# Designing a nanobody against an SMI1/KNR4 family protein

Target, an SMI1/KNR4 family protein from an unclassified Verrucomicrobium: MKVVASLFPPGANQDVIRAVRAVLPAAVPDDYFEFLARSDGGEVGFDEDDPAWFDCLQLYSSSEMLSLRSVFEELWPTFVVIGSDGGTQHLAYDMTAGEPWPLVMHLPGSGSTRVAATMTELAERYFRPVGEVIA

Starting nanobody, numbered sequentially along the chain: DVQLVESGGGVVQPGGSLRLSCVASGYPVSTLLMGWYRQAPGKEREKVAHIFRSGLTNYADSAKGRFTISRDESKNTVYLQMNSLRPEDTAAYYCRAGFYYLPKVYWGQGTLVTVSS

A model of the two together, with the target as the first chain:
């Protein structure tokens, strides 16, 4: 599948990243915050209706994390939700899988599918410029 | 919650054009992941186009260069401009709204597009 749309905002400043760290569990890996320092969230769209996972992927900005974390924690306490497919699935760290927590696509009421071991792996695979092919 | 009403479908000859409209209620279209899907008889429903709340758009390969998704926030409406239509574009076309913060999706009832000579 090929990246046909992408948006990578400017990175969050360190004061904002510190605020996000303060509302998340300590075990959230550092490379998530390193990504936010380079890109304050992100959106990608793909050219295929891939049956595996998703055809859109969104990572929440630092400001979205600050405003939504308590709601996500109440609704889905075993996940650290950090994004969405724009549909029925969440991108999240799965706290039930042992540290370091893997990234999963979580379909509430159905289950989870592992999509990456780290934010670095996820970003290198999916958060790519327009025109690049994902293998 | 969200209600979606499609319109603008009809019968058109190959090479023709149609503009589909999807009027949303309940939430501003600028806060949703809006899209168009289609389903031909006997086939699975497939993505045609998405428009992100940021205004970024993506298209299925079958739609690129011929179809354009757009939105008008003042009318809370999303459009699909379809040009250079082919018989294989014949399908029911559905508007879709996805929430960014909840795992929730809404569908319209669909509008039929028939491309035939």
């Amino acid at each position: 599948m090929k990246v046909v749309a992408s948006l990578f905002p400017p990175g969050a400043n360190q004061d904002v990243i510190r605020a996000v760290r303060a509302v998340l569990p300590a075990a959230v890996p550092d490379d998530y915050f390193e990504f936010l320092a380079r890109s304050d969230g992100g959106e990608v769209g793909f050219d295929e209706d891939d049956p595996a996972w998703f055809d859109c992927l969104q990572l929440y900005s630092s400001s979205e994390m600050l405003s939504l974390r308590s709601v996500f924690e109440e609704l889905w306490p075993t996940f650290v939700v950090i994004g969405s497919d724009g549909g029925t699935q969440h991108l999240a760290y799965d706290m039930t899988a042992g540290e370091p927590w893997p990234l999963v696509m979580h379909l509430p009421g159905s289950g989870s599918t592992r999509v990456a071991a780290t934010m670095t792996e996820l970003a290198e695979r999916y958060f790519r410029p327009v025109g690049e092919v994902i293998a | 919650d969200v209600q979606l009403v499609e319109s603008g479908g009809g019968v058109v000859q190959p090479g023709g054009s149609l503009r589909l409209s999807c009027v949303a209620s309940g939430y501003p279209v600028s806060t949703l992941l809006m899209g168009w899907y289609r389903q031909a008889p006997g086939k699975e429903r497939e993505k045609v186009a998405h428009i992100f709340r940021s205004g970024l758009t993506n298209y299925a390969d079958s739609a690129k260069g011929r179809f354009t998704i757009s939105r008008d926030e003042s009318k809370n409406t999303v459009y699909l401009q379809m040009n250079s239509l082919r018989p294989e574009d014949t399908a029911a076309y559905y508007c879709r709204a996805g929430f960014y913060y909840l795992p929730k999706v809404y569908w319209g009832q669909g509008t039929l597009v028939t491309v035939s000579s």

All structures and binding outcomes here were computed, and none was measured.

## Trial 1: L33N/H50L

The nanobody was modified through L33N/H50L, and its predicted affinity rose. In CDR1, L33 had packed against target C56 and G86, whereas N33 hydrogen-bonded to target Q58. Position 50 in CDR2 only grazed the target with either side chain. Elsewhere, binder Y101 gained packing on target F72, although other contacts disappeared, including the salt bridge from binder K47 to target D55.

An amide is a natural partner for glutamine, but neither change was tested alone. Both entered the baseline, meaning the best design so far.

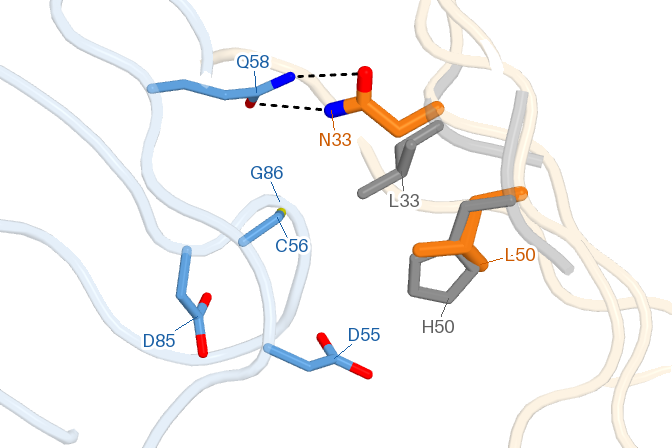
L33N/H50L near target D55, C56, Q58 and G86, with old side chains gray, new ones orange and target residues blue. In every panel, a dashed line is a polar contact in that particular model; the text counts only contacts that most of the models share.

## Trial 2: Y101F/L102P

Y101F/L102P was predicted to impair binding severely. The variant could not be placed reliably on the target. In the baseline's CDR3, Y101 had rested on the target's helical residues L68 and F72, while L102 had made only glancing contact. Phenylalanine keeps the ring but lacks the hydroxyl, and proline restricts the backbone. Either might have disturbed the loop, and neither was kept.

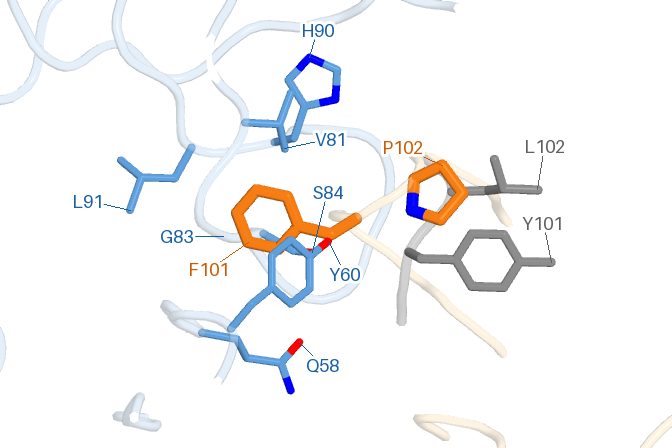
Y101F/L102P laid onto the baseline pose, near target Q58, Y60, S84 and H90.

## Trial 3: L56V/Y59M/L102I

With L56V/Y59M/L102I, expected affinity decreased. In CDR2, L56 had packed on target strand residues A5 and S6, and the shorter valine met L7 instead. Binder positions 59 and 102 remained peripheral. Binder Y100 gained contacts with target Q58, Y60 and E64, but binder Y101 lost target F72. The lost packing may have outweighed the gains, though no single change could be blamed. The baseline stood.

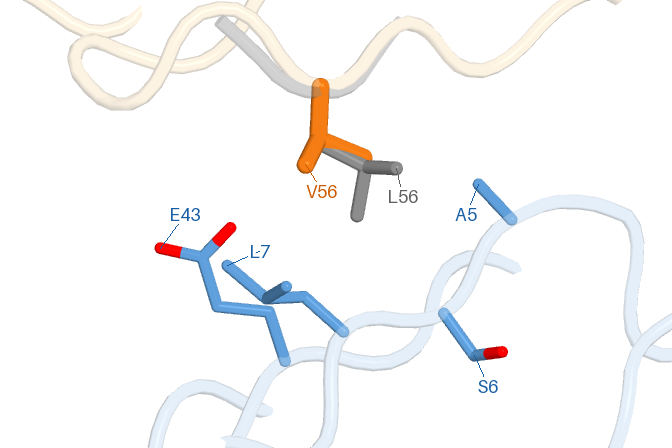
L56V beside target A5, S6, L7 and E43.

## Trial 4: V105Q

Relative to the baseline, V105Q reduced predicted binding. In CDR3, V105 had packed against target loop residues G87 and T88. Glutamine retained only T88, and new packing between binder Y100 and target Y60 did not compensate. A compact, nonpolar side chain probably fitted this loop better than a long, polar one, so valine stayed.

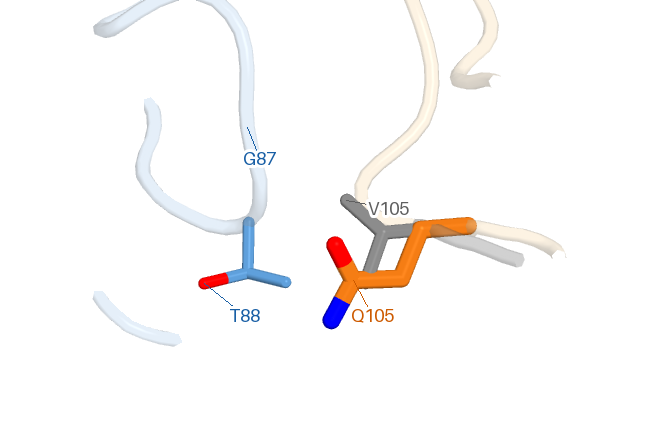
V105Q beside target G87 and T88.

## Trial 5: L102E

As a result of L102E, predicted affinity was lost. Binder L102 had brushed target L75, W76 and G87, whereas glutamate brushed only G87. Binder Y100 again gained packing on target Y60. Losing faint hydrophobic contact may have cost something in this background, but such marginal contacts explained little. The baseline kept leucine.

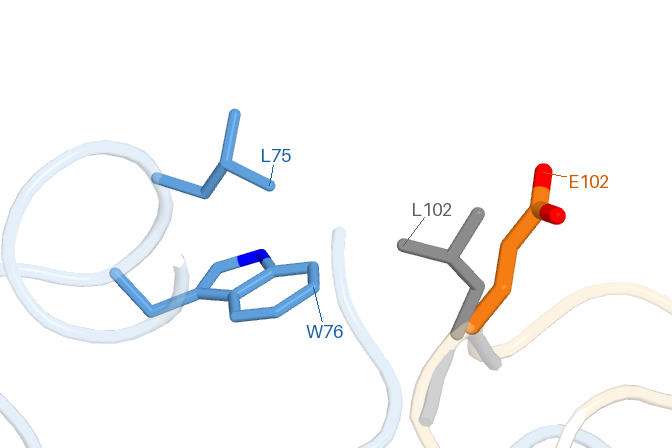
L102E near target L75 and W76.

## Trial 6: R96M/Y101R/P103F

R96M/Y101R/P103F was predicted to weaken binding greatly, and it yielded no dependable model of the complex. All three CDR3 residues had engaged the target. R96 had hydrogen-bonded to the backbone of target G86, Y101 had covered target L68 and F72, and P103 had nestled against target W76, T88 and P108.

Methionine cannot donate that hydrogen bond, arginine brings charge to a hydrophobic patch, and phenylalanine is much bulkier than proline. Any of these could have contributed, and all were discarded.

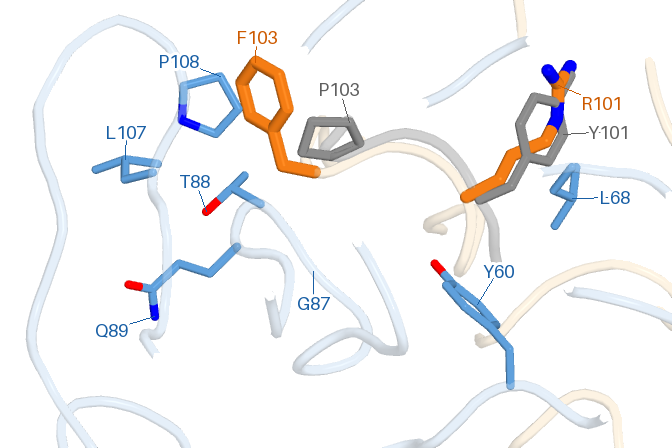
P103F and Y101R laid onto the baseline pose, near target Y60, L68, T88 and P108.

## Trial 7: Y101R/P103N

Modifying the binder through Y101R/P103N made its predicted affinity fall steeply. Again, no reliable binding arrangement emerged, this time with binder R96 intact. Two rings that had packed on the target, around L68 and W76 respectively, gave way to flexible, polar side chains. This suggested that at least one ring mattered, without showing which. The baseline was unchanged.

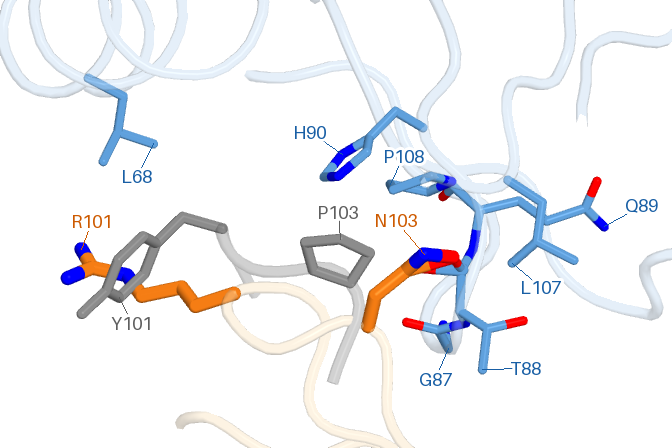
P103N and Y101R near target L68, T88, H90 and P108.

## Trial 8: F52L/N58F/L102E

F52L/N58F/L102E was expected to improve binding. In CDR2, L52 preserved phenylalanine's packing on target E43 and C56 and added target Q58. Binder N58 had packed on target G45 and hydrogen-bonded to the backbone of target F46. Its replacement, F58, gave up that bond but spread across target V4, A5, G45 and C56. Binder E102 remained marginal, and binder Y100 gained packing on target Y60.

A broad ring plausibly suited these small, largely nonpolar strand residues. Because L102E alone had been unfavorable, the benefit probably came from the CDR2 changes, although they were not separated. All three entered the baseline.

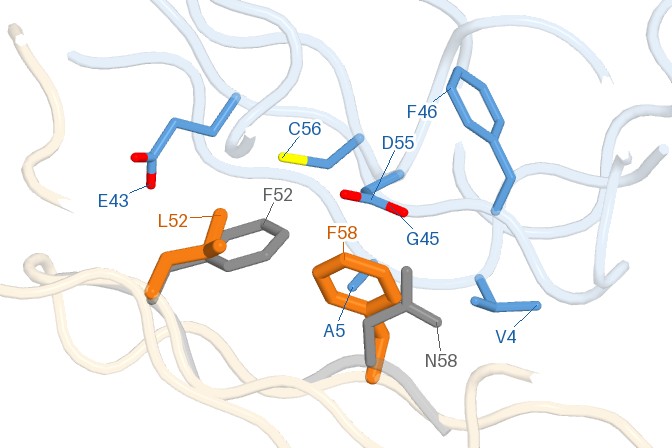
N58F and F52L near target V4, A5, E43, G45 and C56.

## Trial 9: Y100R

With Y100R, predicted affinity decreased. In CDR3, Y100 had made a backbone hydrogen bond to target Y60 and packed against target Y60 and E64. Arginine kept the bond but lost the packing, and it formed no salt bridge with the nearby E64. Binder R53 gained a hydrogen bond to target Q58, evidently too little to compensate. The ring seemed more useful than a positive charge, and tyrosine was retained.

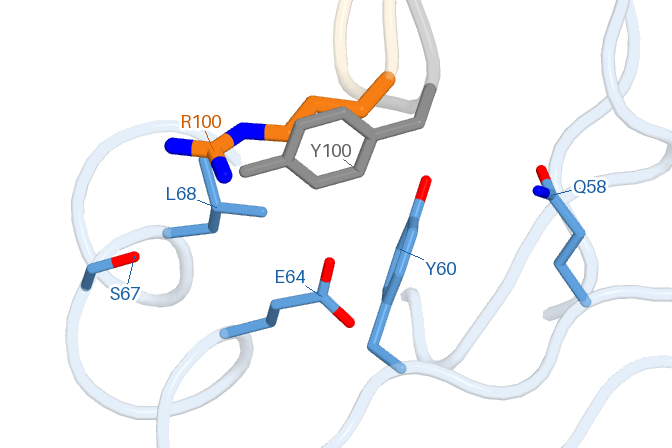
Y100R near target Q58, Y60, E64 and L68.

## Trial 10: F99V

What F99V did to predicted binding was improve it. Neither side chain at this CDR3 position touched the target consistently, so the contacts did not explain the gain. A smaller, branched residue may have influenced the loop's shape, but that was conjecture. V99 joined the baseline.

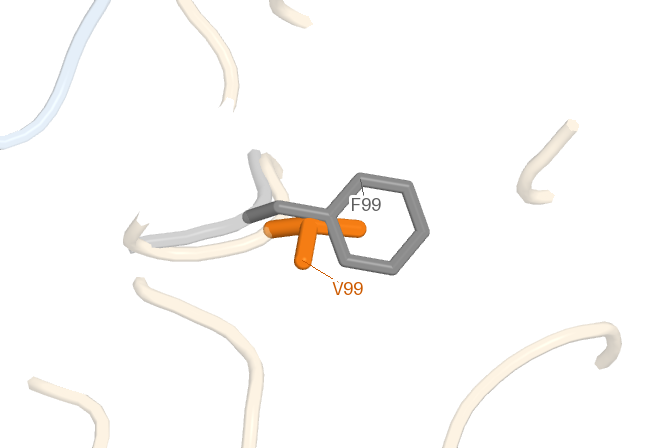
F99V, with no target residue close enough to be drawn.

## Trial 11: R96G

As a result of R96G, much of the predicted affinity was lost, and the model no longer settled on a trustworthy pose. In this baseline, binder R96 only skimmed target G86 and G87, too little contact to account for so large an effect. Arginine may have supported CDR3 from its base, a role that flexible glycine could not fill. R96 stayed.

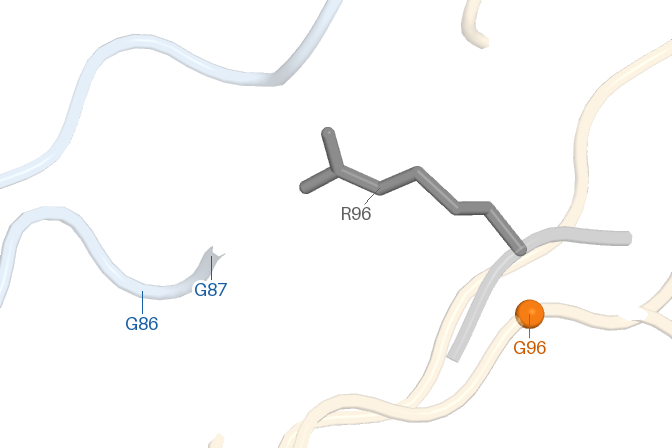
R96G near target G86 and G87.

## Trial 12: Y100S

Y100S was predicted to weaken binding. Binder Y100 had by now packed on target Y60, E64 and L68, alongside its backbone hydrogen bond to Y60. Serine lost these interactions and merely grazed target Y60 and H90. Binder P103 also lost its packing on H90, while binder R53 again bonded to target Q58. Together with Y100R, this suggested that the site favored an aromatic ring. The baseline kept tyrosine.

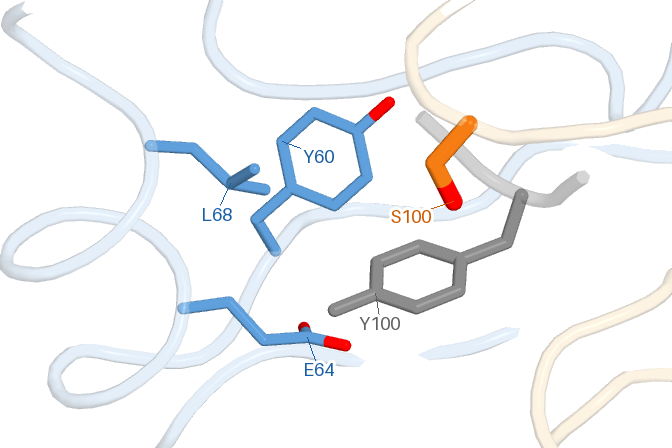
Y100S near target Y60, E64 and L68.

## Trial 13: R53N/L56N/K104N

The binder was altered through R53N/L56N/K104N, and its computed affinity fell sharply. In CDR2, R53 had formed salt bridges with target E43 and E64, whereas neutral N53 hydrogen-bonded to target Q58. Binder N56 exchanged leucine's packing on target A5, S6, L7 and E43 for a hydrogen bond to E43. In CDR3, N104 lost lysine's slight contact with target G87 and T88.

The pose also shifted: binder K47 lost its bond to the target F46 backbone, and binder F58 left target V4 and gained V44. The new hydrogen bonds apparently could not replace charge pairing and packing. None of the changes was kept.

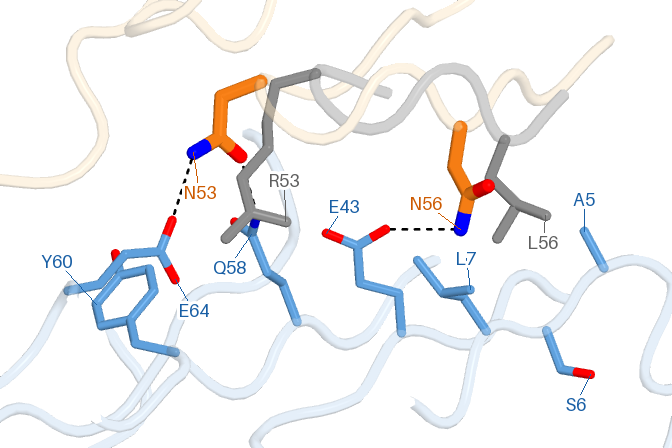
L56N and R53N near target A5, S6, L7, E43, Q58 and E64.

## Trial 14: N33Y/Y100R/P103S

N33Y/Y100R/P103S was expected to impair binding badly, with no credible placement on the target. It removed the binder amide that had bonded to target Q58, the tyrosine beside target Y60, and the proline against target W76, T88, H90 and P108. Y100R alone had cost less, so the other changes probably added to the damage. The baseline stood.

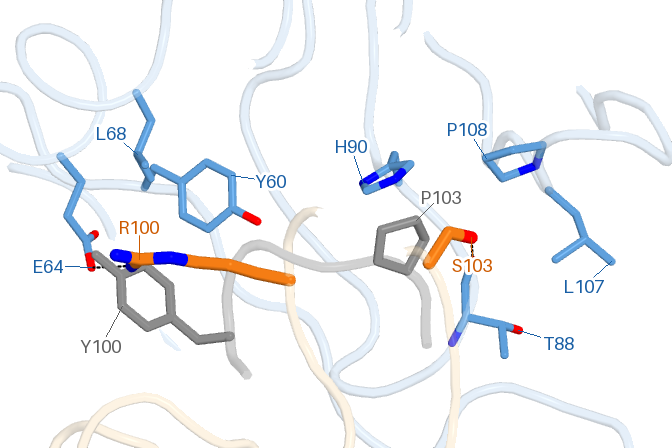
Y100R and P103S near target Y60, E64, L68, T88, H90 and P108.

## Trial 15: L52M/L56S/Y101F

With L52M/L56S/Y101F, predicted affinity dropped greatly, and the binding geometry was left uncertain. Binder L52 had packed on target E43 and C56, binder L56 along the target's N-terminal strand, and binder Y101 on target L68 and F72. Methionine is more flexible than leucine, and serine offers far less surface. Y101F had now appeared in two very unfavorable variants, but never alone, so the hydroxyl's importance remained unresolved. These changes were dropped.

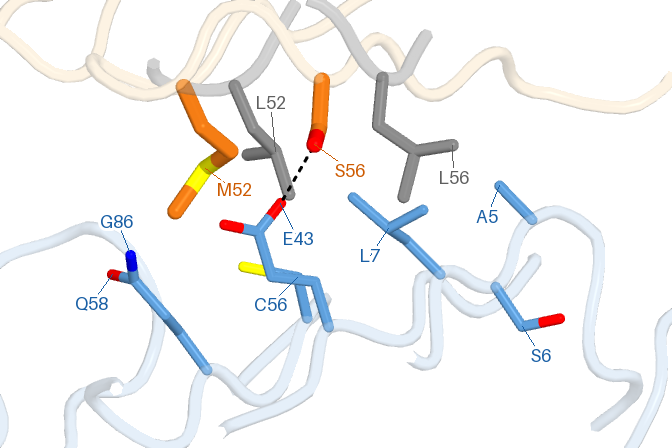
L52M and L56S near target A5, S6, L7, E43 and C56.

## The resulting design

The best design came from trial 10 and carried L33N/H50L/F52L/N58F/F99V/L102E. It was predicted to bind far better than the starting nanobody, with a confidently modelled interface.

Final sequence: DVQLVESGGGVVQPGGSLRLSCVASGYPVSTLNMGWYRQAPGKEREKVALILRSGLTFYADSAKGRFTISRDESKNTVYLQMNSLRPEDTAAYYCRAGVYYEPKVYWGQGTLVTVSS

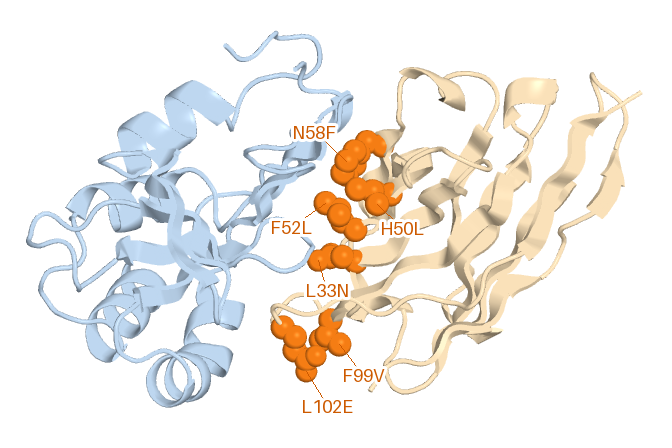
The final complex, with the target pale blue, the binder pale orange and the side chains that differ from the start as orange spheres.

## What this target wants from a binder

In CDR3, the predictions favored aromatic Y100 against target Y60, E64 and L68, and compact V105 against target G87 and T88. They also favored R96 and V99, despite little or no direct contact. These four preferences had support from single changes.

Other preferences rested on combined changes. Binder Y101 covered target L68 and F72, and binder P103 fitted against target W76, T88, H90 and P108. In CDR2, the predictions favored hydrophobic L52, L56 and F58 over the target's strands, with positive R53 paired to target E43 and E64. In CDR1, the small amide of N33 partnered target Q58. Binder S54 and framework K47, never varied, added polar contacts to target E43 and to target F46 and D55, respectively.

The predictions argued against replacing the packing residues with polar or charged ones, putting glycine at binder position 96, or changing several contacting CDR3 residues together.